# Designing a minibinder against a bacterial DUF4276 family protein

Our target is a bacterial DUF4276 family protein: MITLVFLLEEPSAQDALEGILPRILPPEVHTEYLVFEGKQDLEKRMTRKLRAWLRPNSLFVVLRDQDSGDCKVIKAGLIERCRDAEREALVRIACRELEAWFVGELEAVGEAFDQPNIGKQAQKAKFRTPDNLGSPVKELRRFIPTYQKRDGARKIGHYLDPSRNRSRSFQVFVEGVQRLVQGAVK

We start from this minibinder: GIFTNEFYKEVYKLIQENEEALLEIYRKIRNLKGLTEEDKKDLEDFKEGGRRLFGEEVLKKLR

In silico complex, binder last:
């Protein structure tokens, strides 16, 4: 049995992945989540968590938001922390914040909230490049004033489709995870 | 520190399908004097690793 272990900086990332992963992974792949209390906690404790992971046949994925940082610097630092634990991991950065994935697929947002008119906004120029948005959560709240991060991730995650999603960081994440699992299957 | 990569490699070899080795190691470390705050966090991670490997019943025995 292959276990895919996700190191995540916050609970809403797990909420999203629980909707996404069953639709892109073989059913025999088991998923586990190590959820941290923000990016500083992730970076402080991830090496120790990786060292302590005793389950055999495990593959590791680290997912962190870019926020205002440099993706290359952040990614290199996370890779070094994995190397300190002598663990190989797929490291992926969500551009700006995770919610860029949701804004990259306003069709999914509209479906998840039963407000299909939201999906019609996907044609606007700024939503064609969602990874460039300054505040994806703020954009979601313009459509859904009561938007909450965990509730939204739980609802939207079930509708996200890599083939229609406009976020390159989402596409790269899905492709990386699928390749990682494909490489481990005989 | 106590919880190095080499420590976990040795633990992995010793506890393959044998939870008693895990329990013995855990109790010995827990009873050490002078554990730092970081050691206590590492010990919690070690305990959680045992749970993931042997199931929830091991947590009841790690008291």

Every structure and binding outcome you will see is a computational prediction, not an experimental measurement.

## 1. G49M

Following G49M, predicted binding is weaker than for the template, meaning our best design so far, which for now is the starting sequence. The substitution puts a long hydrophobic side chain on the binder's third helix. Neither version has a reliable placement on the target, so contacts cannot tell us why. We keep glycine.

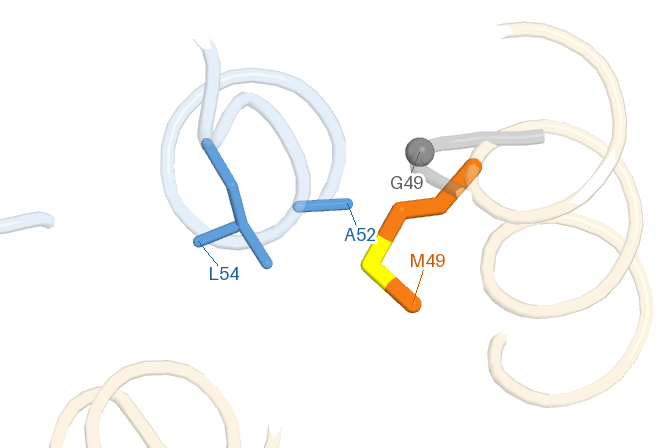
G49M, with the old side chain in gray, the new one in orange, and target A52 and L54 in blue. Each close-up shows one of several predicted models, with close polar atoms joined by dashes; the text follows the consensus of the predictions, so the two can differ.

## 2. N5G

Set against the template, N5G is predicted to be worse. Glycine removes a polar side chain from the first helix and may loosen the backbone, but with both poses uncertain, that is a guess. N5 stays.

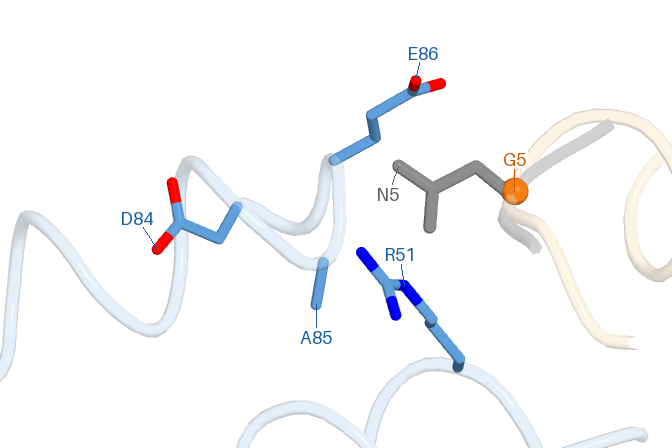
N5G, with target R51, D84, A85 and E86.

## 3. Y8E

With Y8E, predicted binding goes down. We have traded an aromatic ring in the first helix for a negative charge. There is no dependable interface to inspect, and we keep the template.

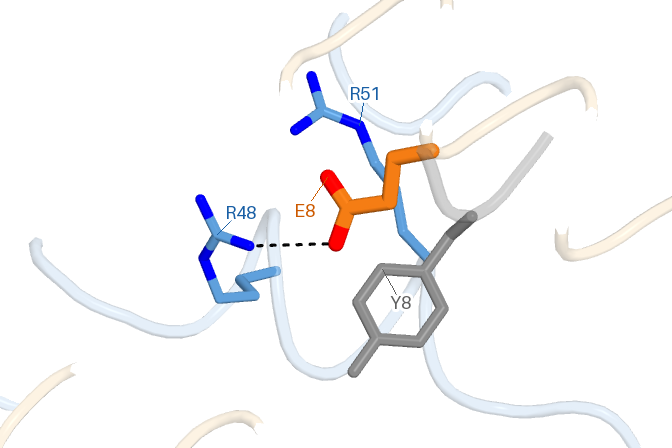
Y8E, with the old binder laid onto the new pose, beside target R48 and R51.

## 4. D45P

Following D45P, the modelled complex shows impaired binding. Proline tends to disrupt helices, so it may disturb the third helix here, although neither pose is trustworthy enough to explain the result. We drop this variant.

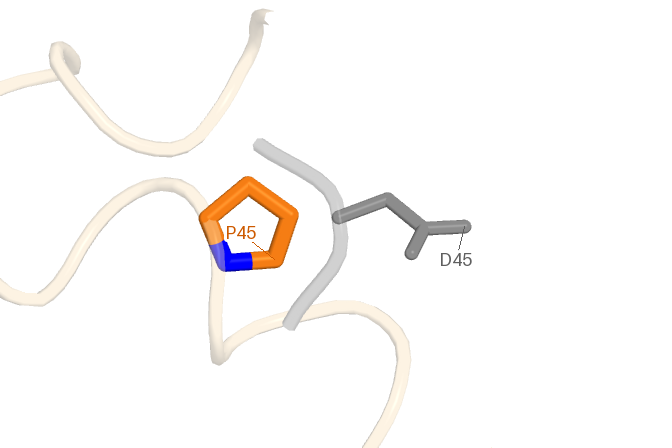
D45P, with the old binder overlaid on the new pose and no target residue close enough to draw.

## 5. Y8H

Compared with the template, Y8H comes out worse in the prediction. Histidine offers a smaller, more polar ring than tyrosine, but the binder's placement remains unresolved, and so does the cause. We retain Y8.

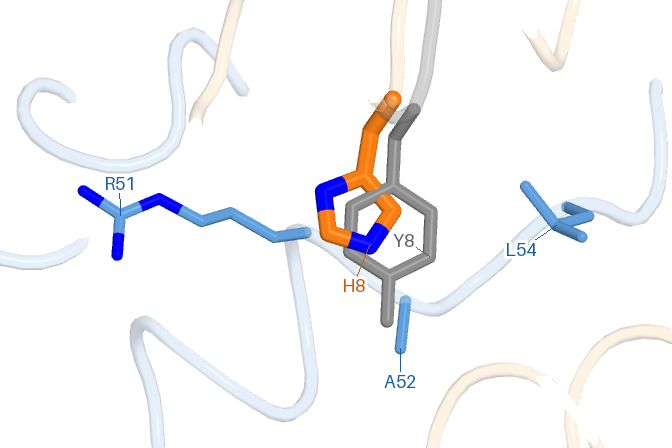
Y8H, with target R51, A52 and L54.

## 6. T4E

For T4E, computed binding falls. This substitution adds an acid to a loop near the binder's N terminus. Again we have no credible pose to reason from, and the template stands.

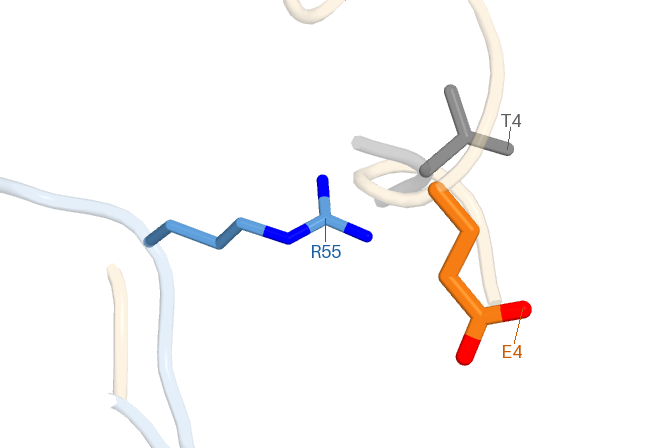
T4E, with the old binder superimposed on the new pose, beside target R55.

## 7. R52D

After R52D, the complex shows weaker predicted binding. The charge at this third-helix position is reversed, but we cannot assign partners to either side chain with any confidence. Arginine stays.

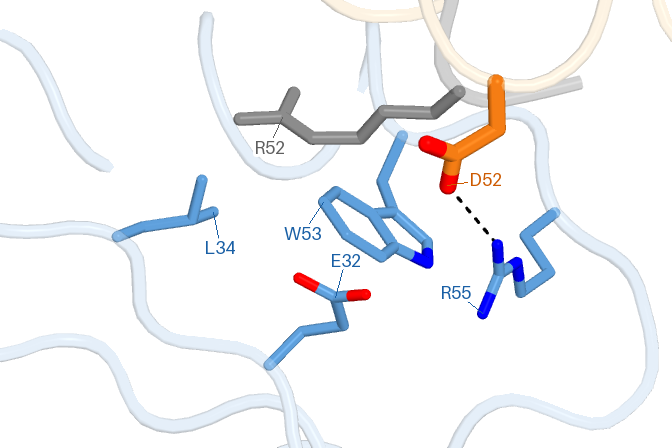
R52D, with target E32, L34, W53 and R55.

## 8. D45E

Against the template, D45E is predicted to be far better, and now we have a pose we can read. The binder's E45 forms salt bridges with target R45 and K49, and rests against target R48 and K49.

Notice how small the change is: the same charge, on a side chain one methylene longer. That extra reach plausibly lets the acid engage this basic patch. Glutamate also suits helices better than aspartate or proline does, which would fit both substitutions we have seen here. This variant becomes the template.

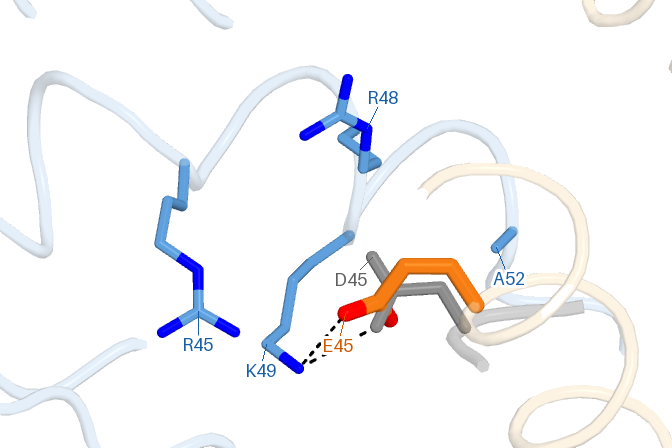
D45E, with target R45, R48, K49 and A52.

## 9. Y8W

With Y8W, expected binding goes down. The binder's tyrosine lies against target R51, A52 and L54, and the larger tryptophan touches those same residues. The contacts therefore don't explain the loss, and we keep the template.

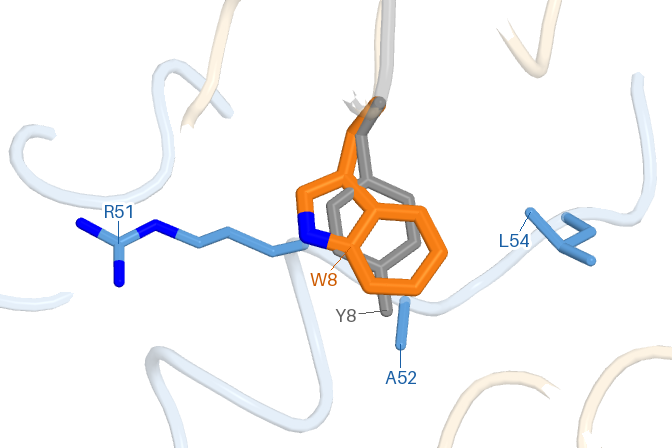
Y8W, with target R51, A52 and L54.

## 10. R52D

Following R52D, now on the template carrying E45, predicted binding is impaired. The binder's R52 leans on target L34 and W53 and makes a backbone hydrogen bond to target R55. Aspartate preserves that bond and the W53 contact, but loses L34.

You might have expected a gain, since the arginine sits near the target's positively charged K49. But aspartate forms no salt bridge there, and the longer side chain's reach seems to matter more than relieving that repulsion. We keep R52.

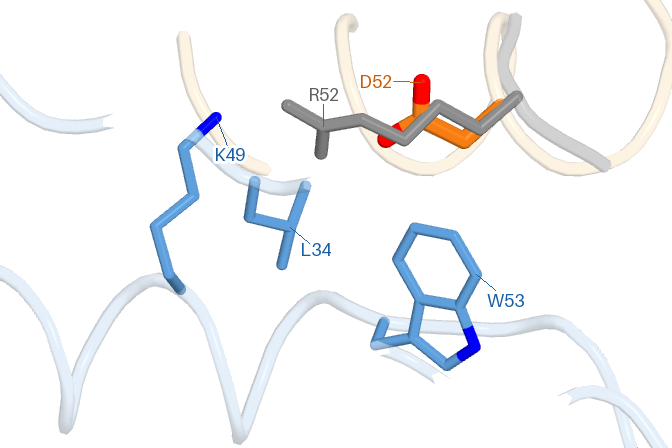
R52D, with target L34, K49 and W53.

## 11. L22F

Relative to the template, L22F is predicted to bind better. Leucine, in the binder's second helix, only grazes target L54, and phenylalanine has no consistent contact with the target in this variant.

The interface changes elsewhere. Binder Y12 comes to rest on target P56, while losing its hydrogen bond to the backbone of target R51 and both its hydrogen bond and its packing with target R87. Perhaps the larger ring adjusts how the helices sit, but these contacts don't clearly explain the gain. We carry F22 forward.

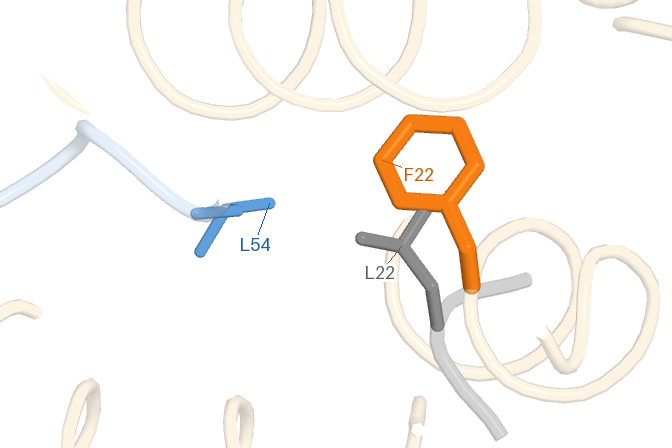
L22F, with target L54.

## 12. Y8W

For Y8W on the template that now contains F22, predicted binding goes up. Both rings again meet target R51, A52 and L54. This time, however, contacts appear elsewhere: binder E17 touches target P56, and binder L53 settles against target L54.

So the same substitution has gone both ways, and the two backgrounds differ only by L22F. We can infer that F22 helps the binder accommodate the bigger ring, and that a rejected substitution can deserve another look once its context changes. W8 joins the template.

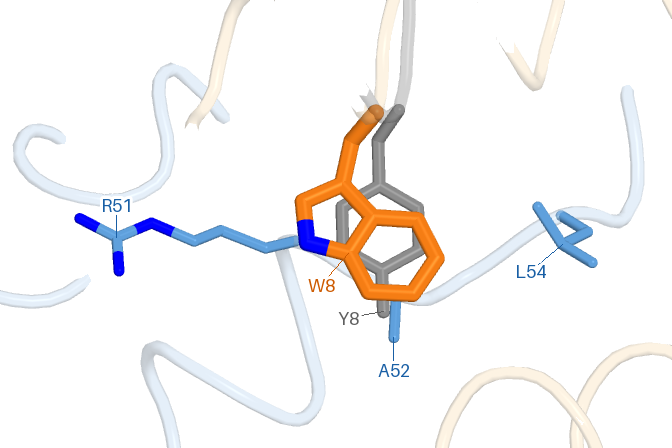
Y8W, shown beside target R51, A52 and L54.

## 13. Y12R

Following Y12R, the modelled complex shows greatly improved binding. Tyrosine, in the first helix, lies against target L54 and P56. Arginine keeps L54, exchanges P56 for target R87, and hydrogen-bonds to the backbone of target R51. Meanwhile, binder R52 gains a hydrogen bond to the backbone of target Y33.

Arginine is a flexible donor, well suited to reaching a backbone carbonyl. The added bonds may outweigh the cost of bringing its positive charge close to R87. We adopt this variant as the template.

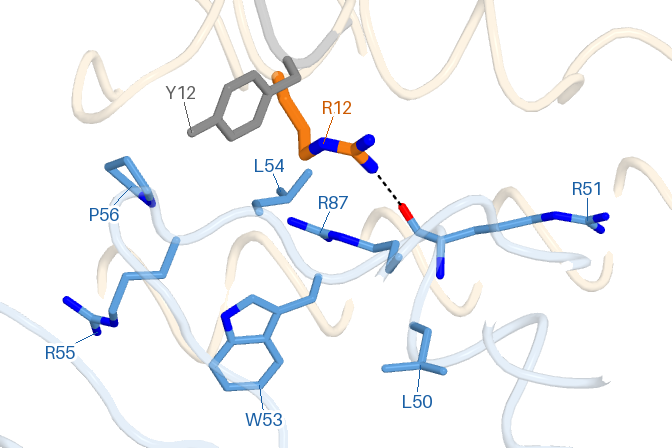
Y12R, with target residues including R51, L54, P56 and R87.

## 14. I15V

Set beside the template, I15V is predicted to be about equivalent. This first-helix isoleucine only brushes target L54, and the shorter valine makes no lasting contact. Binder F22, which touches L54 in the current template, loses that contact, while binder E17 gains a salt bridge with target R55. These changes may roughly cancel. We keep I15.

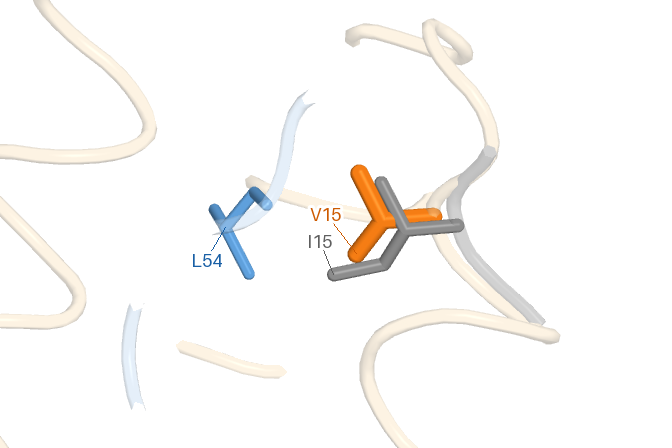
I15V, with target L54.

## 15. N5Y

With N5Y, predicted binding drops sharply. Consider what the binder's asparagine does: it hydrogen-bonds to target R51 and E86 and to the backbone of target D84, while nestling against target A85 and E86. Tyrosine retains only the packing against E86.

A compact amide can both donate and accept hydrogen bonds, and the bulky ring apparently cannot reproduce that arrangement. Glycine lacks the amide too, which is consistent with its earlier result. We keep N5.

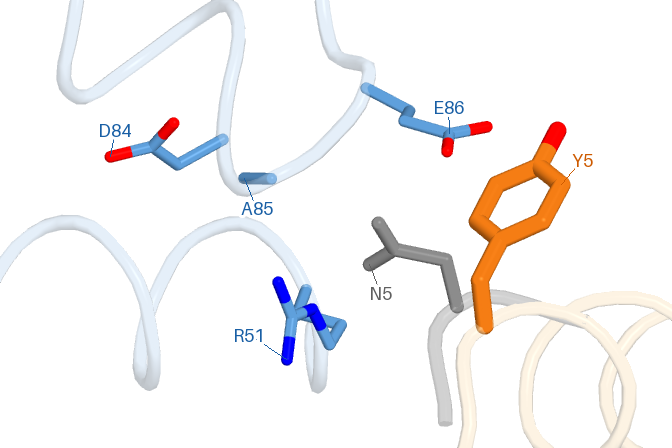
N5Y, with target R51, D84, A85 and E86.

## What this target wants from a binder

Our best design overall is Y8W+Y12R+L22F+D45E. It has a confidently modelled interface and is predicted to bind far better than the start.

Here is its sequence: GIFTNEFWKEVRKLIQENEEAFLEIYRKIRNLKGLTEEDKKDLEEFKEGGRRLFGEEVLKKLR

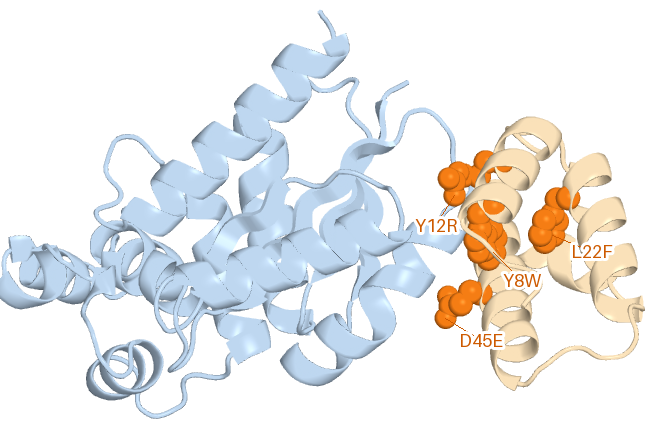
The final complex, with the target in pale blue, the binder in pale orange, and the side chains of Y8W+Y12R+L22F+D45E as orange spheres.

So what do the predictions favor? On the binder's third helix, they favor glutamate at 45, reaching target R45 and K49, with binder E38 and D42 forming salt bridges to target R48. They also favor arginine at 52, which in the final model touches target W53, bonds to the backbone of target Y33 and pairs with target E32.

On the first helix, they favor a compact amide at 5 and a long hydrogen-bond donor, arginine, at 12. Tryptophan at 8 covers target R51 and A52, but is preferred only with phenylalanine at 22. Target L54 gathers packing from binder R12, F22, F46 and L53, although F46 and L53, like E38 and D42, go untested.

Finally, the predictions argue against glycine or tyrosine at binder position 5, proline or aspartate at 45, and aspartate at 52. They also disfavor T4E, Y8E, Y8H and G49M, though we see those only before the binder has a reliable pose.